# Interface mutations in an antibody Fv designed against a fungal DUF423 protein

The starting design is an antibody Fv modelled against helices and a loop of a DUF423 domain-containing protein from Fungi incertae sedis. All structures and effects on binding are computed, not measured, and may be mistaken.

Target sequence: MPSNVLLKAAAILGGTSIGLCSYGSHSIKNIQGITERQIESWSTASKYQQFGALSLLCLYSISKTSAIKPKRISLSATLIFSGTLMFSGSIYLLVLNKDRFKFLGPVTPIGGLAMMAGWFALLF

Starting design: VH: EVQLVQSGAEVKKPGSSVKVSCKASGYTFIYYMLSWVRQAPGQGLEWMGVIGSFLAQINYAQKFQGRVTITADESTSTAYMELSSLRSEDTAVYYCARNEGGNGGTLDYWGQGTLVTVSS VL: NFMLTQPHSVSESPGKTVTISCTRSSGSIKGSAVQWYQQRPGSAPTTVIYEYYKRASGVPDRFSGSIDSSSNSASLTISGLKTEDEADYYCQSEGDIRYTLVFGGGTKLTVL

A model of the two together, with the target as the first chain:
Amino acid sequence: MPSNVLLKAAAILGGTSIGLCSYGSHSIKNIQGITERQIESWSTASKYQQFGALSLLCLYSISKTSAIKPKRISLSATLIFSGTLMFSGSIYLLVLNKDRFKFLGPVTPIGGLAMMAGWFALLF
Amino acid sequence: EVQLVQSGAEVKKPGSSVKVSCKASGYTFIYYMLSWVRQAPGQGLEWMGVIGSFLAQINYAQKFQGRVTITADESTSTAYMELSSLRSEDTAVYYCARNEGGNGGTLDYWGQGTLVTVSS
Amino acid sequence: NFMLTQPHSVSESPGKTVTISCTRSSGSIKGSAVQWYQQRPGSAPTTVIYEYYKRASGVPDRFSGSIDSSSNSASLTISGLKTEDEADYYCQSEGDIRYTLVFGGGTKLTVL
Repeated sequence: MPSNVLLKAAAILGGTSIGLCSYGSHSIKNIQGITERQIESWSTASKYQQFGALSLLCLYSISKTSAIKPKRISLSATLIFSGTLMFSGSIYLLVLNKDRFKFLGPVTPIGGLAMMAGWFALLF
Repeated sequence: EVQLVQSGAEVKKPGSSVKVSCKASGYTFIYYMLSWVRQAPGQGLEWMGVIGSFLAQINYAQKFQGRVTITADESTSTAYMELSSLRSEDTAVYYCARNEGGNGGTLDYWGQGTLVTVSS
Repeated sequence: NFMLTQPHSVSESPGKTVTISCTRSSGSIKGSAVQWYQQRPGSAPTTVIYEYYKRASGVPDRFSGSIDSSSNSASLTISGLKTEDEADYYCQSEGDIRYTLVFGGGTKLTVL
């Protein structure tokens, strides 16, 4: 993931995560048949999106130094970005319309593993 | 068409084990979990445990922990439930059922049931 | 975990309406969705209602589901009762631990 894209990705994920968190605190309760577990899942999804956004912003700041090779930053950022979209995005869609998006069930844990791998990639 | 076809009825002696199979067809096996539910004669439904082939998820009801083993063979789309140290009160019809997953754990398709009789 | 309590039996005449309750002993009924299963004698159960109110495919619209937060319960309502509706009915929800299931004790519906 190029450095110029990394800052924009962090800004978009961070900003939208706050809006999604606000929806999850108030208006989500108006969905007919919504369960407390679904509200908790939405909250988890917005929290991890915030974490992913902050992680990308930190990687952007590090990329302006010589501390880590650009190739490793790009790998870590790609895994964290894609993993965050898969994890949080799949949860949002599943909460909004499970019957239509139930095929995304396996995508959630794969996204989580991708985020984990993105962090561990920094150990090299 | 979704189908869950179970193995045939069995008669077992106390202290032995039984292994019931459940062959799934008509859907992508790894997208769904399978639960095992039993029903003693004249009694209600009792959940025993669940297996999910994706990420190898397994949970057992506390009552059966240590006696039940649930496995799956993804290549044949078949789940197995083995219950050990059988007692007469384990006489029941054993069902496999597909968990749709997610919200509330809906069991949307059921096998035909397997009668296991435990008697001397 | 919590328990789901159902009446042991209910009866009503053909053409009338019956309601079967399912009361959750701890935690909110909104904590996890409630399903309803029908089991005719000698047969495997079949899904009639899922996620509180949604009818399974092929289930007549005279079957409906609802919840009541004040009594912490879900209900299955069958209007226009037919003799073929005579069956055992079970409610079910996901337990406090993910992927675990809790069944109600079952309700025998008799149609006179």

Numbering is sequential along each chain, and binder residues are labelled heavy or light. Heavy Y31, F54 and L55 cover a nonpolar patch formed by target P106, P109 and I110, while heavy E100 pairs with target K98 and K102. The light chain lies along the target segment from Q32 to R37 and also reaches target D99.

## Light Y52V

Light Y52V is predicted to weaken binding relative to the starting design. The CDR-L2 tyrosine rests against target G33 and T35, whereas the valine variant cannot be placed reliably. A short, branched side chain probably covers this loop less well than a flat ring.

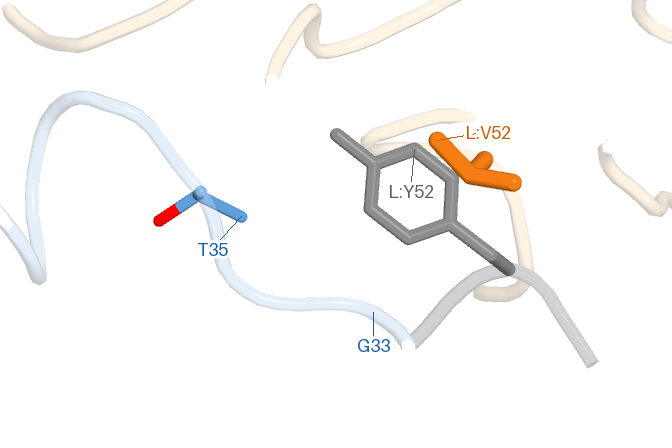
Light Y52V beside target G33 and T35, with the old side chain gray, the new one orange and target residues blue. Each close-up shows one of several predicted models, with close polar atoms joined by dashes; the discussion ignores those that don't recur across predictions.

## Light Y50L

The modelled interface deteriorates with light Y50L. This framework tyrosine only grazes target D99, yet with leucine the binding geometry becomes uncertain. So faint a contact does not explain the loss by itself.

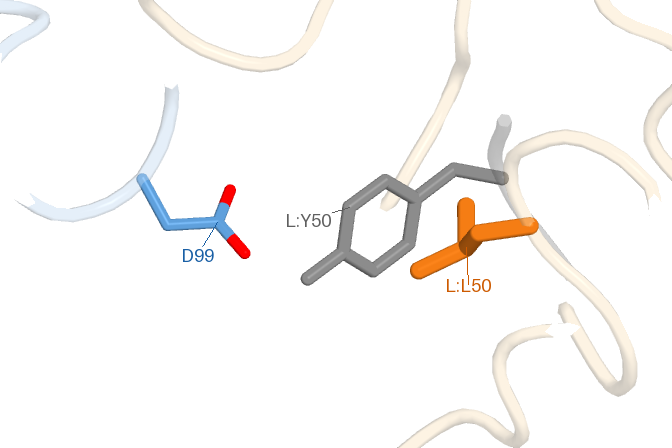
Light Y50L near target D99.

## Light K30D

Light K30D is expected to reduce affinity. The CDR-L1 lysine shares a main-chain hydrogen bond with target E36, and the variant has no dependable placement. Aspartate could in principle make the same bond, so the side chain may matter indirectly, perhaps through loop shape or charge.

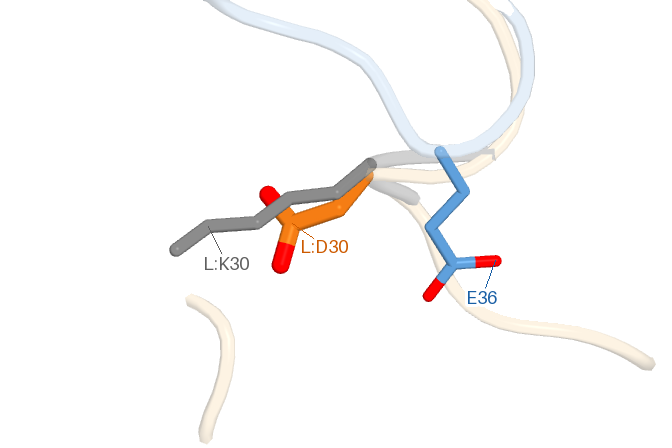
Light K30D and target E36, with the variant superimposed on the earlier design's pose.

## Light Y52N

Weaker binding is predicted for light Y52N. The ring that lies against target G33 and T35 gives way to a small polar amide, and the complex is no longer modelled with confidence. Like valine, asparagine probably offers too little flat surface.

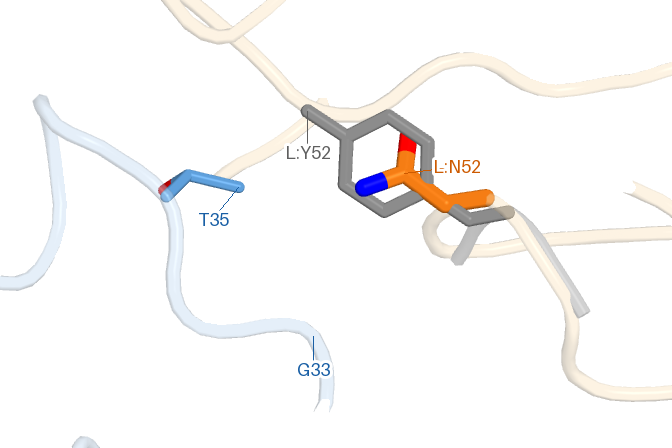
Light Y52N beside target G33 and T35.

## Light K30L

Light K30L lowers the expected affinity, so the starting design is retained. Whether the main-chain bond to target E36 survives is unclear, because the variant's position is uncertain. Both leucine and aspartate remove a positive charge, which may be useful near this acidic target residue.

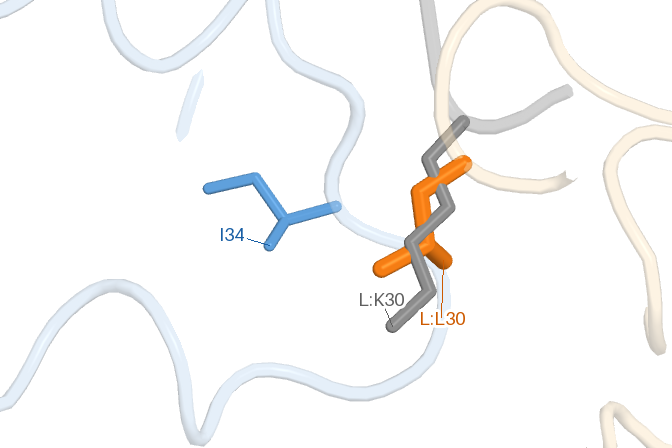
Light K30L with target I34.

## Heavy G52Y

Heavy G52Y is predicted to strengthen binding greatly, and this variant becomes the best design so far. The CDR-H2 glycine has no consistent target contact, while tyrosine just reaches target P106. Elsewhere, heavy E100 loses its salt bridge to target K98, and heavy N103 its hydrogen bond to target T35. These changes do not account for so large a gain, although replacing a flexible glycine may steady the loop over the nonpolar patch.

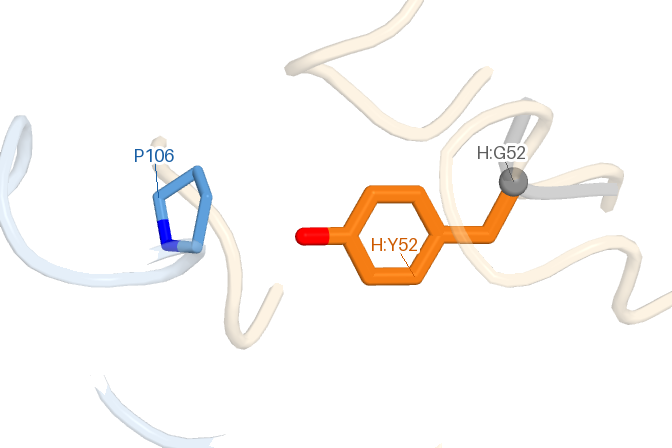
Heavy G52Y next to target P106.

## Light K54Y

With light K54Y added to the best design so far, the modelled interface deteriorates sharply. The CDR-L2 lysine forms a salt bridge with target D99, and no trustworthy arrangement emerges with tyrosine. Losing the positive charge may be especially costly because acidic light E51 also lies near that aspartate.

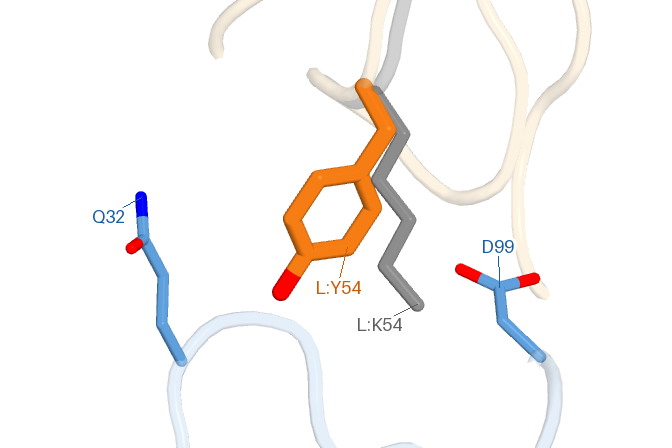
Light K54Y with target Q32 and D99, the variant overlaid on the earlier design's pose.

## Heavy F54L

Heavy F54L is expected to enhance affinity and is carried forward with heavy G52Y. At this stage the CDR-H2 phenylalanine lies against target P109 and I110, whereas leucine keeps only the P109 contact. The gain is therefore not evident from the contacts. A smaller hydrophobic side chain may fit more comfortably in a loop that now holds heavy Y52.

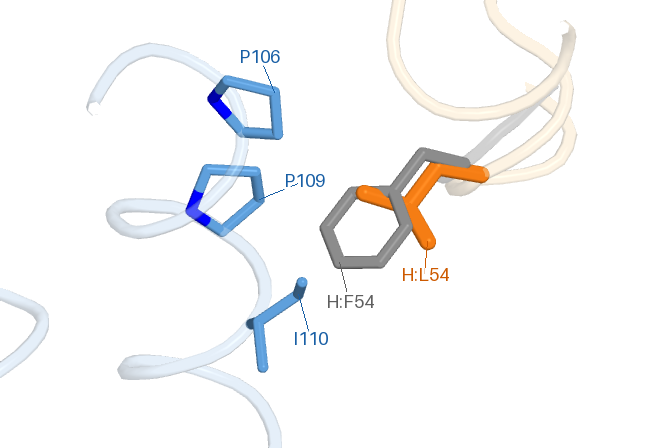
Heavy F54L with target P106, P109 and I110, the old binder superimposed on the new pose.

## Light G95Q

Predicted binding is much weaker with light G95Q. Glycine and glutamine at this CDR-L3 position both hydrogen-bond through their backbone to target R37, and heavy E100 even regains its salt bridge with target K98. The contacts leave the loss unexplained, but the loop may need glycine's small size or conformational freedom.

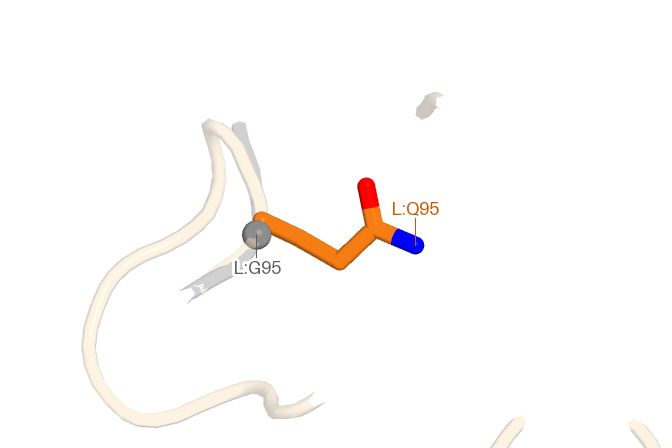
Light G95Q, with no target residue near enough to be drawn.

## Light Y50F

Light Y50F is expected to reduce affinity substantially. In the best design so far, this tyrosine presses against target D99 and hydrogen-bonds to it. Phenylalanine lacks the hydroxyl and merely brushes the aspartate. Light E51 also gains contact with target K98, and light R98 moves away from target R37. Together with the leucine variant, this suggests that the site needs tyrosine's polar tip as well as its bulk.

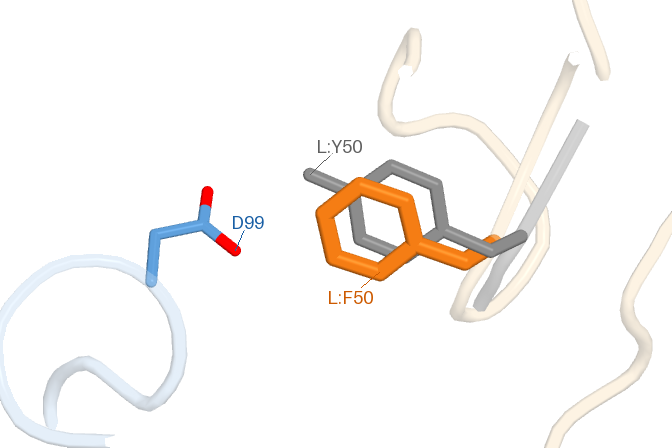
Light Y50F beside target D99.

## Light Y52R

Light Y52R is predicted to weaken binding severely. The tyrosine still covers target G33 and T35, but the arginine variant has no well-defined bound position. Since valine and asparagine also fare worse, length and polarity seem poor substitutes for a rigid ring, which can lie close against a glycine-containing loop.

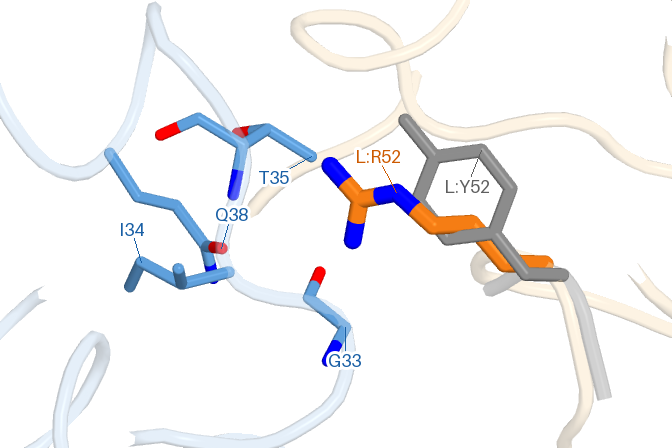
Light Y52R with target G33, I34, T35 and Q38, the variant overlaid on the earlier design's pose.

## Light G31R

The modelled interface improves with light G31R, which joins the retained heavy-chain mutations. Arginine preserves the CDR-L1 glycine's main-chain hydrogen bond with target R37, settles against target E36 and forms salt bridges with target E36 and E40. These glutamates lie about a helical turn apart, within reach of one long cationic side chain. The pairing apparently outweighs repulsion from target R37 and the loss of that residue's packing with light E94 and R98.

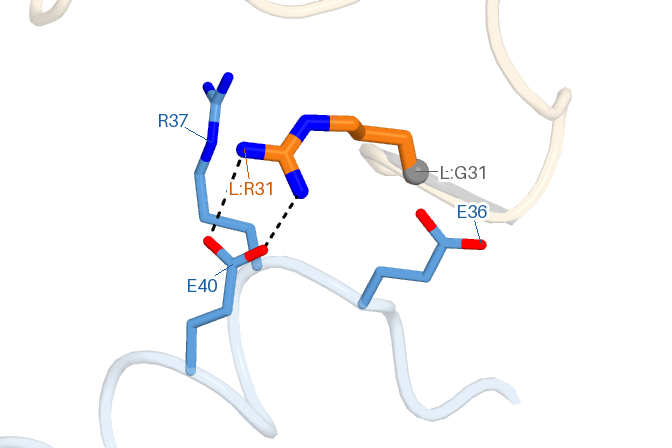
Light G31R with target E36, R37 and E40.

## Light A33V

A large drop in affinity is expected for light A33V. Alanine and valine at this CDR-L1 position both only skim target T35, while light E51 gains contact with target K98. Neither observation explains the drop, though the branched side chain may crowd neighbouring binder residues.

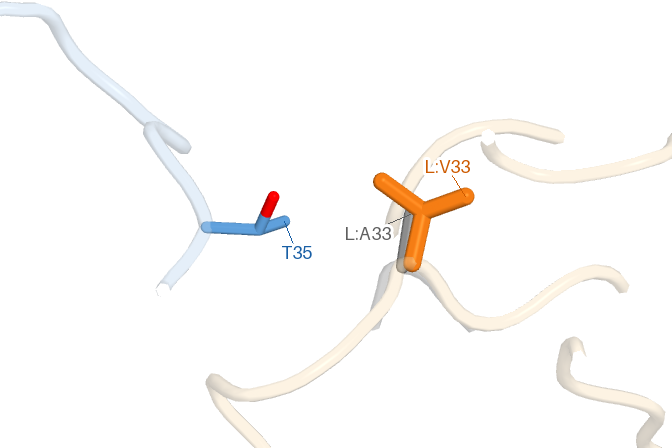
Light A33V near target T35.

## Light R31S

Light R31S is predicted to weaken binding, so arginine stays. Serine keeps the main-chain bond with target R37 and hydrogen-bonds to target E36, but the salt bridges to target E36 and E40 disappear. Light E94 recovers its packing against target R37, while heavy L54 loses contacts with target P106 and I110 that it makes in the best design so far. As with glycine, the likely shortfall is the missing charge and reach.

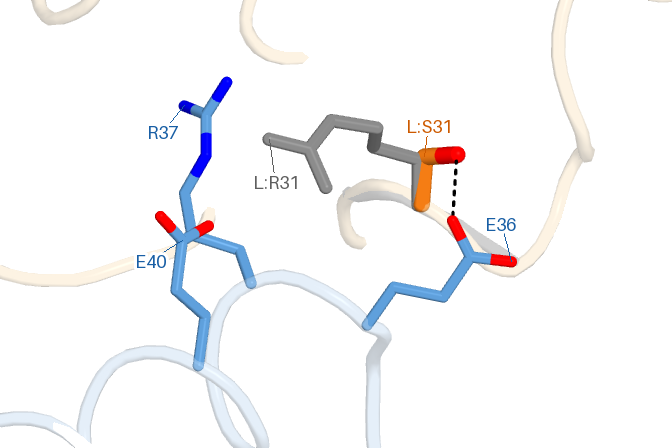
Light R31S with target E36, R37 and E40.

## Heavy G52Y + heavy F54L + light G31R

The best design overall carries heavy G52Y + heavy F54L + light G31R. It is predicted to bind far more strongly than the starting design, and its interface is modelled with confidence.

Final design: VH: EVQLVQSGAEVKKPGSSVKVSCKASGYTFIYYMLSWVRQAPGQGLEWMGVIYSLLAQINYAQKFQGRVTITADESTSTAYMELSSLRSEDTAVYYCARNEGGNGGTLDYWGQGTLVTVSS VL: NFMLTQPHSVSESPGKTVTISCTRSSGSIKRSAVQWYQQRPGSAPTTVIYEYYKRASGVPDRFSGSIDSSSNSASLTISGLKTEDEADYYCQSEGDIRYTLVFGGGTKLTVL

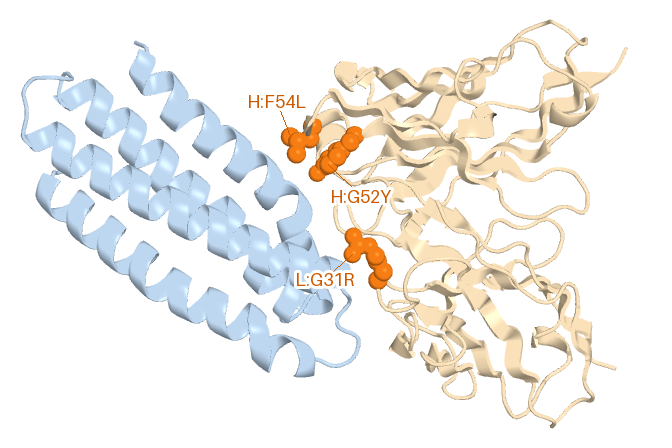
The whole final complex, with the target pale blue, the binder pale orange and side chains that differ from the start shown as orange spheres.

## What the predictions favor

Over target P106, P109 and I110, the predictions favor a nonpolar surface made of heavy Y31, L54 and L55. Leucine is preferred to phenylalanine at heavy position 54, and tyrosine is strongly preferred to glycine at heavy position 52, despite little direct contact.

Elsewhere they favor complementary charges: light R31 for target E36 and E40, and light K54 for target D99, assisted by the hydroxyl of light Y50. Light E94 and heavy E100 pair with target R37 and K102 respectively, although no variant tests them. The target loop is best met by aromatic light Y52, with the untested light Y53 beside it at target Q32.

The mutations to avoid, on these predictions, are those that remove the charge of light K30, R31 or K54, the hydroxyl of light Y50 or the ring of light Y52. Light A33 and G95 are best kept small, since the larger residues tried there are strongly disfavored even when their own target contacts are unchanged.